A minibinder for an Actinomycetes carrier domain-containing protein

The target is a carrier domain-containing protein from Actinomycetes, possibly just one domain of it.

Target sequence: MSNDVELEIMRYLESEFEDSGIDRCADIFALGYVNSLFALELVTFVERRFDITIGTDDLDLDNFRSVEAMARLVGTIRAAAGR

Starting binder sequence: SSEERSVKELFRDIKREVRRVMDDKEDRKAYIKGIDKFEEVLEENGFDLDFLIEIKDAIKEATASNIDLSEEEREVVERILKKLQLVIDVLEAQ

Co-folded model of the target and the binder:
């Protein structure tokens, strides 16, 4: 179940943005508050927090635009790995 | 936040993957040099987006031209190219 994954991603972003109540579907790169390295920080966070490797086909900015997108990505990768 | 990483730490991790997987010493040096140049240009005041794209494309072309790369080496380098592209994509969106 990805509820725990969404919660963890939400907490991370709320800490980074100092903003509570981030919409799970909002495009975080459209807000204009993140620098160019934030996408790399997100990839690193997701890989380490959830113990996965994000493959070449999944390293697309659209997968990191929202809490929901990242959580779906984690779920997809875990399902493919049998975890 | 407290879990934020520096530019140097992010690129150090990328370079560590190259060092871990690349068998050929000259290939390793070439990839490290390209990644170092990307990082250097990204950190410059008034960075040049076109130059960042050129560096990423040069690494991509070197990868495509190197028929001796193993499947694992190619996969790692292609993941790295995608990470560099993520940086470029964010810069283009801003």
């Amino acid at each position: 179940m990805s509820n725990d994954v969404e919660l963890e991603i939400m907490r991370y972003l709320e800490s980074e943005f100092e903003d509570s109540g981030i919409d799970r579907c909002a495009d975080i790169f459209a807000l204009g508050y993140v620098n160019s390295l934030f996408a790399l920080e997100l990839v690193t966070f997701v890989e380490r927090r959830f113990d996965i490797t994000i493959g070449t086909d999944d390293l697309d900015l659209d997968n990191f635009r929202s809490v929901e997108a990242m959580a779906r990505l984690v779920g997809t990768i875990r399902a493919a790995a049998g975890r | 936040s407290s879990e934020e990483r520096s530019v140097k730490e992010l690129f150090r991790d990328i370079k560590r993957e190259v060092r871990r997987v690349m068998d050929d010493k000259e290939d390793r040096k070439a990839y490290i040099k390209g990644i170092d140049k990307f990082e250097e240009v990204l950190e410059e005041n008034g960075f040049d987006l076109d130059f960042l794209i050129e560096i990423k494309d040069a690494i991509k072309e070197a990868t495509a031209s190197n028929i001796d790369l193993s499947e694992e080496e190619r996969e790692v380098v292609e993941r790295i190219l995608k990470k560099l592209q993520l940086v470029i994509d964010v810069l283009e969106a801003q």

All structures and binding effects described here are computed predictions, not experimental measurements.

Round 1. The binder takes Leu42Tyr, Glu78Asn and Ala93Met, and its predicted interaction with the target benefits. On helix 2, Tyr42 keeps the leucine's packing against target Leu37 and adds a hydrogen bond to target Ser36. On helix 4, Met93 reaches target Phe29, Ala30 and Arg65, where alanine had no lasting contact, while position 78 only grazes target Thr56 either way. The new contacts probably explain the gain, though I cannot divide the credit. This variant becomes the baseline.

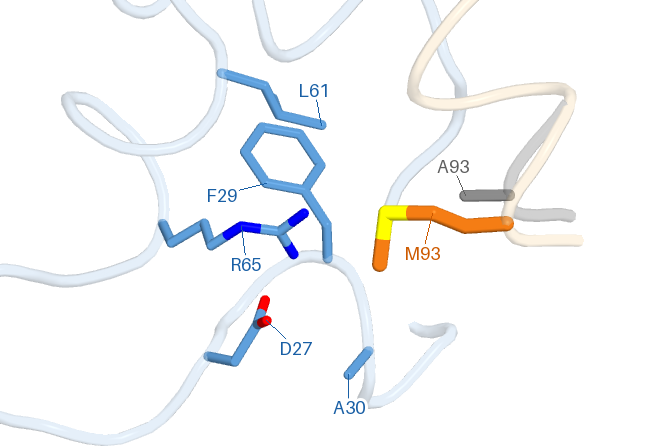
Ala93Met beside target Phe29, Ala30 and Arg65, with the old side chain in gray, the new one in orange and target residues in blue. In every panel, a dashed line is a polar contact in that particular model; the text goes by what most predictions agree on, which may be fewer bonds.

Round 2. What Glu3His, Phe11Met and Asp89Phe do to predicted binding is reduce it sharply. In the baseline, Phe11 on helix 1 rests against target Leu37, while Glu3 and Asp89 just brush target Asn35 and Leu61, respectively. The variant cannot be placed reliably, so there are no new contacts to read. Losing the ring at 11 or adding one at 89 might disturb the fit. The baseline stands.

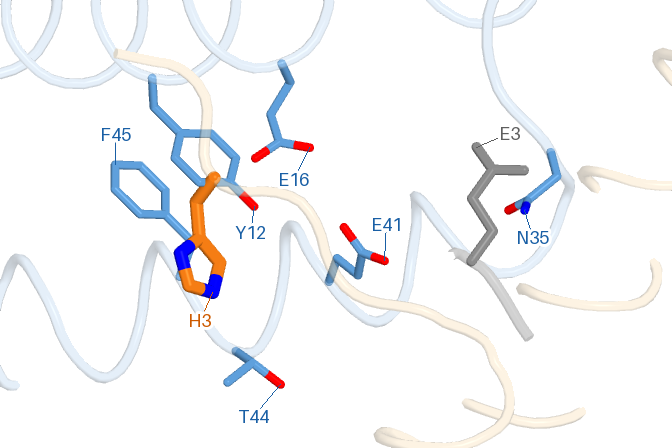
Glu3His overlaid on the baseline pose, near target Glu16, Asn35 and Glu41.

Round 3. The way I see it, Val90Glu with Leu91Met is a large loss for modelled binding. Val90 on helix 4 sits among target Phe29, Ser36 and Leu61, and Leu91 leans on the same serine. No trustworthy pose emerges for the variant. I suspect the cost of burying a carboxylate in a mostly hydrophobic site, although the methionine may contribute. Neither change is kept.

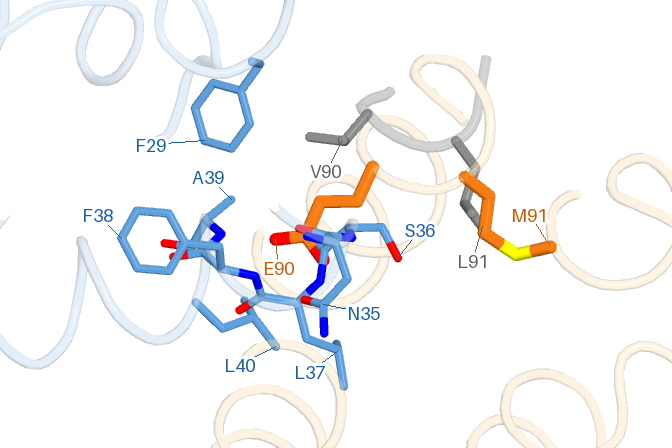
Val90Glu and Leu91Met overlaid on the baseline pose, with target Phe29, Ser36 and Leu37.

Round 4. With Val7Met and Val41Ala, the computed interaction improves. Position 7 on helix 1 touches target Leu37 both before and after, and binder position 41 on helix 2 has no persistent target contact in either form. A longer, more flexible methionine may fit around that leucine better, but the unchanged partners leave the gain unexplained. Both changes join the baseline.

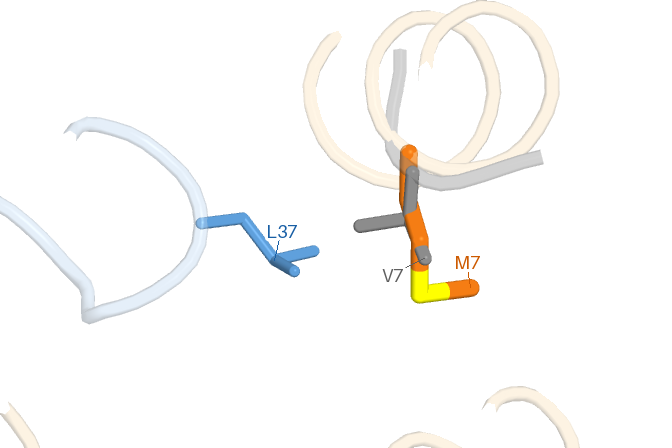
Val7Met beside target Leu37.

Round 5. Glu75Tyr, Arg79Glu and Leu86Gly, all on helix 4, greatly reduce expected binding relative to the baseline. Glu75 hardly reaches target Thr56, but Arg79 forms a salt bridge with target Glu47, hydrogen bonds to the target's Ile54 backbone and lies across its Thr56 and Leu59. Leu86 covers target Leu59, Asp60 and Leu61. The variant's position is uncertain, but glutamate would plausibly repel the former salt-bridge partner, and glycine would sacrifice both packing and helix stability. The changes are dropped.

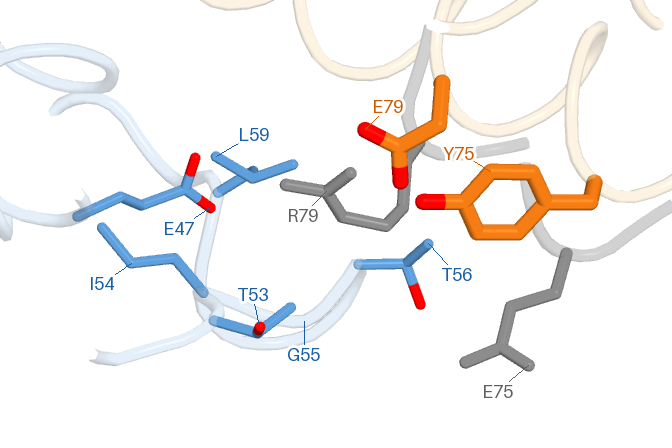
Arg79Glu and Glu75Tyr superimposed on the baseline pose, with target Glu47, Ile54 and Thr56.

Round 6. I read Tyr42His, Lys82His and Val87Glu as a heavy loss for predicted binding. In the baseline, Tyr42 engages target Ser36 and Leu37, Lys82 lies along target Thr56 and Leu59, and Val87 meets target Leu37 and Leu40. A charge against those last two leucines looks costly, but with three changes and no dependable complex, that is only an inference. The baseline is unchanged.

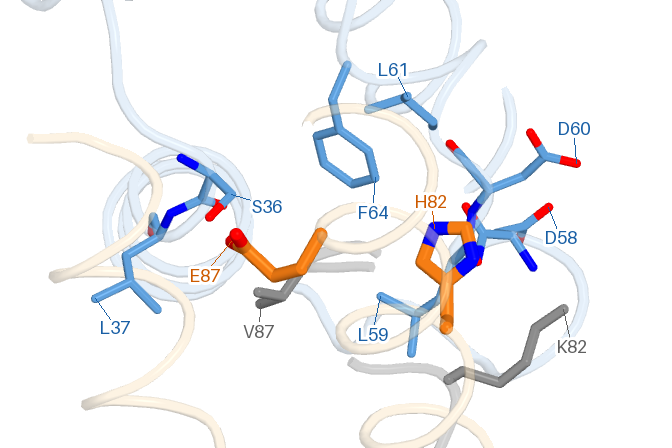
Val87Glu and Lys82His overlaid on the baseline pose, near target Ser36, Leu37 and Leu59.

Round 7. The modelled interaction between the target and the Asp13Gly, Leu86Ile, Met93Leu variant suffers. Gly13 gives up the aspartate's salt bridge to target Arg48, and Leu93 retains target Phe29 but loses Ala30 and Arg65. Ile86 keeps the leucine's partners and adds target Phe64. Elsewhere, binder Phe47 picks up target Leu37, but binder Leu10 leaves target Glu41, Phe11 leaves target Leu37, and Tyr42 loses its hydrogen bond. The losses apparently outweigh the additions, and the baseline stays.

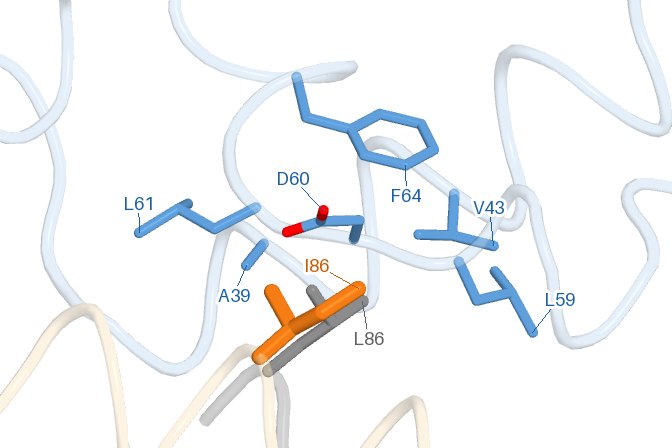
Leu86Ile among target Leu59, Asp60, Leu61 and Phe64.

Round 8. What Leu86Tyr, Val87Tyr and Leu91Gln do to computed binding is cut it severely. Tyr86 leaves target Leu59 and Asp60 for Ala39, Leu40, Val43 and Phe64, keeping Leu61 and hydrogen bonding to the Ala39 backbone. Tyr87 trades target Leu37 for Ser36, to which Gln91 adds a hydrogen bond. On helix 1, however, Leu10, Phe11 and Asp13 lose contacts, and Glu3 comes close to the like-charged target Glu16. The bulky rings may push the binder out of register, so new hydrogen bonds need not mean a better fit. Nothing is carried forward.

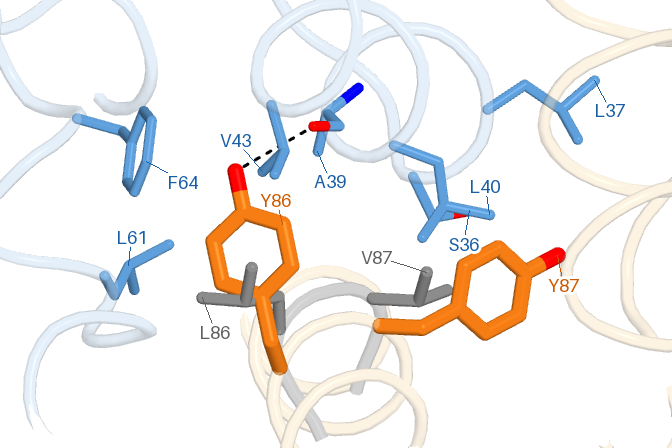
Leu86Tyr and Val87Tyr with target Ser36, Ala39, Leu40, Val43 and Phe64.

Round 9. To my eye, Met22Val with Ile67Pro is a loss for predicted binding. Both lie in binder loops, with no regular target contact before or after. Yet helix 1 changes partners: Ser2 and Glu3 gain hydrogen bonds to target Glu41 and Asn35, respectively, while Leu10 and Phe11 lose packing and Asp13 loses its salt bridge. The effect is presumably indirect, perhaps through loop geometry altering how the helices sit. The baseline holds.

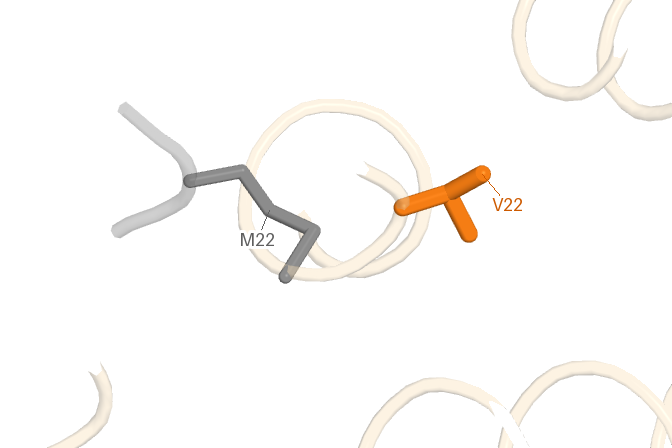
Met22Val, with the old binder laid onto the new pose and no target residue near enough to draw.

Round 10. With Leu86Val, Val90Ile and Leu91Gly, the expected interaction suffers badly. The original side chains form a continuous surface on helix 4 against target Phe29, Ser36 and Leu59 through Leu61, and the variant has no convincing placement. Valine shortens the reach at 86, isoleucine adds bulk at 90 and glycine removes the side chain at 91, so shape may matter here as well as hydrophobicity. These changes are set aside.

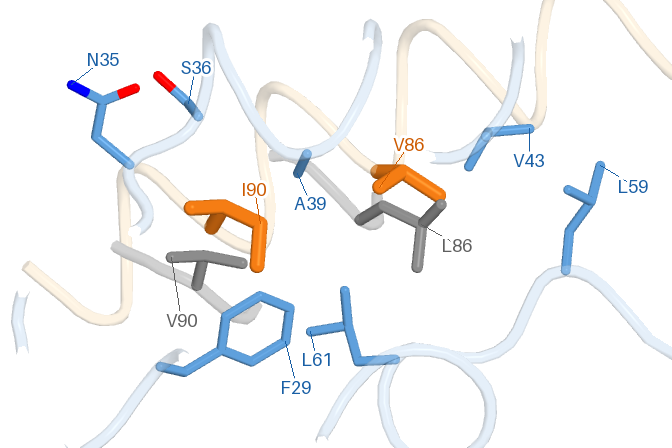
Val90Ile and Leu86Val near target Phe29, Ser36, Leu59 and Leu61.

Round 11. The effect of Glu3Leu, Tyr42Ile and Arg79Gln is to lower modelled binding far below the baseline. Glu3 is marginal to the interface, but isoleucine cannot supply the tyrosine's hydrogen bond to target Ser36, and neutral glutamine cannot replace the arginine's salt bridge to target Glu47. Either loss could matter, though the variant's pose is too uncertain to check. The baseline is retained.

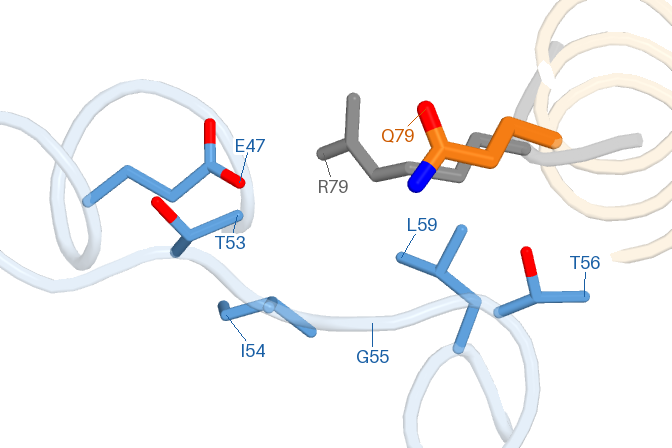
Arg79Gln with target Glu47, Ile54, Thr56 and Leu59.

Round 12. As I see it, Glu75Ile, Lys83Glu and Leu91Met amount to a major loss for computed binding. In the baseline, Glu75 is peripheral, Leu91 touches target Ser36, and Lys83 lies against target Leu40, probably through its aliphatic stem. Glutamate would shorten that stem and bring negative charge toward a face with several acidic residues. Still, no reliable pose supports this, and Leu91Met, shared with round 3, remains a suspect too. None of the changes is kept.

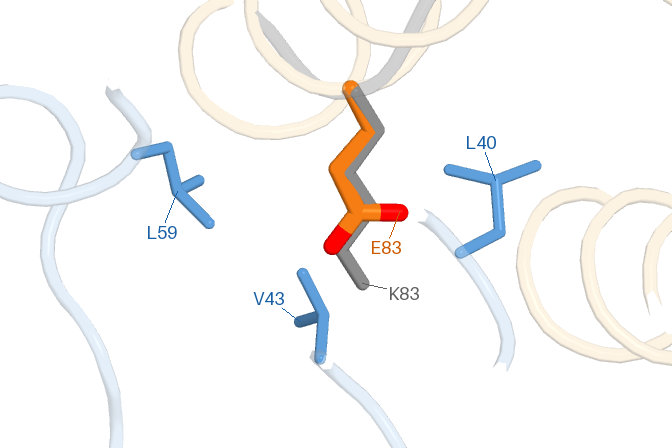
Lys83Glu superimposed on the baseline pose, beside target Leu40, Val43 and Leu59.

Round 13. The predicted interaction with the Lys82Ser, Lys83Val, Met93Tyr variant deteriorates greatly. The two baseline lysines span target Thr56, Leu59 and Leu40, while Met93 fits against target Phe29, Ala30 and Arg65. Serine and valine may be too short to cover that ground, and a rigid ring may not settle where methionine does. Without a well-defined complex I cannot separate these possibilities. The baseline carries on.

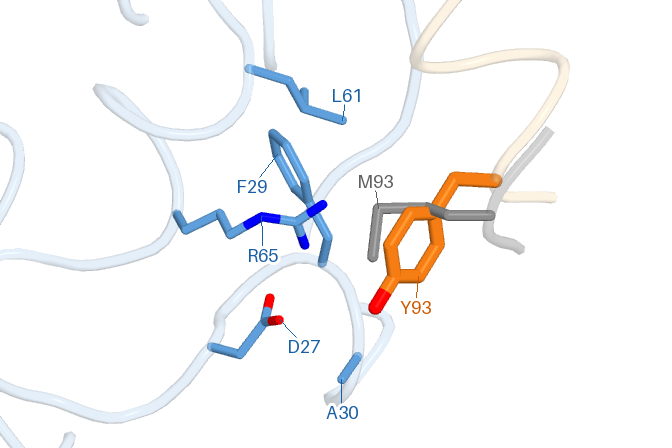
Met93Tyr near target Phe29, Ala30 and Arg65.

Round 14. What Ser6Asn and Lys82Asn do to expected binding is reduce it. On helix 1, Asn6 touches target Leu37 and Glu41 but lacks the serine's hydrogen bond to that glutamate. Asn82 keeps target Leu59 and swaps packing against target Thr56 for a hydrogen bond to its backbone. Binder Glu3 and Phe47 gain contacts, while Leu10, Phe11 and Asp13 again lose some. These exchanges seem not to repay what they displace, and the baseline remains.

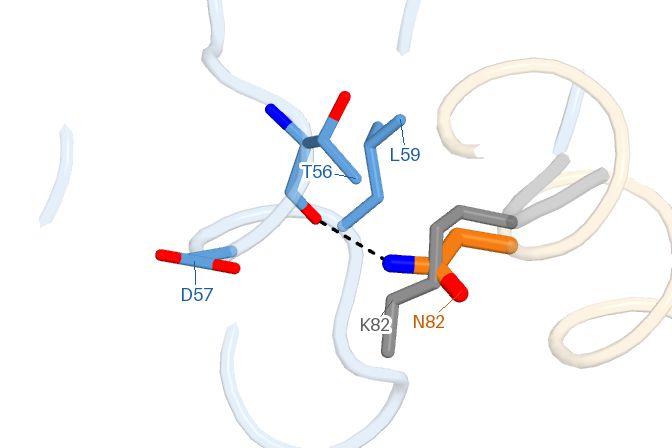
Lys82Asn beside target Thr56, Asp57 and Leu59.

Round 15. I take Asn78Phe with Leu86Asp to be a large loss for modelled binding. Asn78 only skims target Thr56, whereas Leu86 sits centrally against target Leu59, Asp60 and Leu61. The variant finds no credible pose. Aspartate is my likelier culprit, since it would put a short, charged group beside two leucines and another carboxylate, but it is not tested alone. Both changes are discarded.

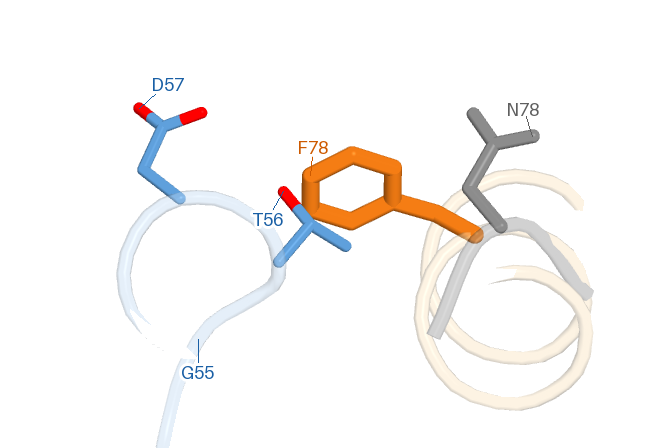
Asn78Phe overlaid on the baseline pose, near target Gly55, Thr56 and Asp57.

Round 16. With Glu3Tyr, Phe47Ile and Ile55Lys, the computed interaction benefits. Tyr3 gives up the glutamate's faint contact with target Asn35, and neither binder position 47, in a loop, nor 55, on helix 3, consistently touches the target before or after. The contacts do not explain this gain. A more positive net charge or altered packing within the binder might contribute. All three changes enter the baseline.

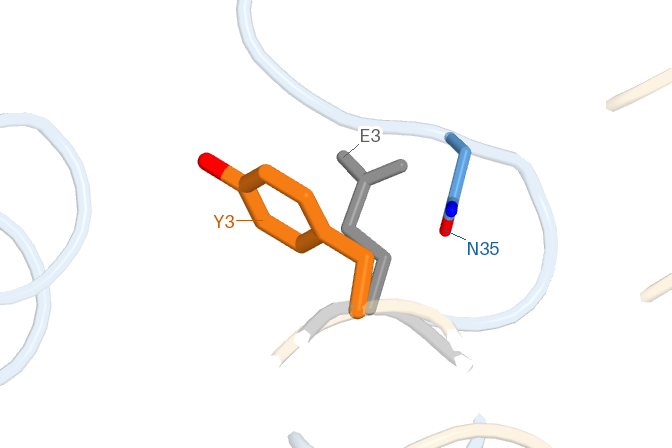
Glu3Tyr with target Asn35.

The best design overall comes from round 16 and is predicted to bind far better than the start. It carries Glu3Tyr, Val7Met, Val41Ala, Leu42Tyr, Phe47Ile, Ile55Lys, Glu78Asn and Ala93Met, and its interface is modelled with confidence.

Final binder sequence: SSYERSMKELFRDIKREVRRVMDDKEDRKAYIKGIDKFEEAYEENGIDLDFLIEKKDAIKEATASNIDLSEEEREVVNRILKKLQLVIDVLEMQ

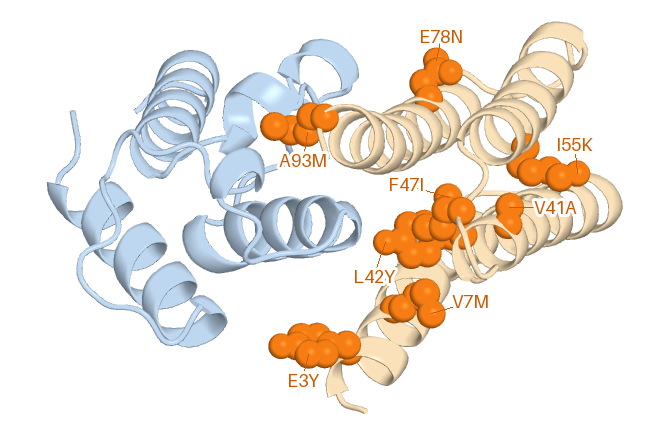
The whole final complex, with the target in pale blue, the binder in pale orange and side chains that differ from the start as orange spheres.

The predictions favor a binder that lays helix 4 across the target's hydrophobic Phe29, Leu37, Leu40, Leu59 and Leu61. At the center, they prefer moderately sized aliphatic side chains: binder Leu86, Val87, Val90 and Leu91. On one side, Arg79 supplies a positive charge for target Glu47 and a hydrogen bond to the target's Ile54 backbone, supported by the long side chains of Lys82 and Lys83. On the other, a flexible Met93 reaches target Phe29 and Ala30, and Gln94 hydrogen bonds to the target's Val34 backbone.

They also favor surrounding target Leu37 with hydrophobic side chains from helices 1 and 2, namely Met7, Leu10, Phe11 and Tyr42, the last also hydrogen bonding to target Ser36. Binder Asp13's salt bridge disappears in several poorer variants, but the final design lacks it too, so it seems dispensable.

Every round combines changes, so preferences at single positions remain inferences. With that caution, the predictions argue against acidic residues at binder positions 79, 83, 86, 87 and 90, against glycine or bulky rings in the central patch, and against shortening the long basic side chains. They favor keeping that core intact and adding packing around its edges.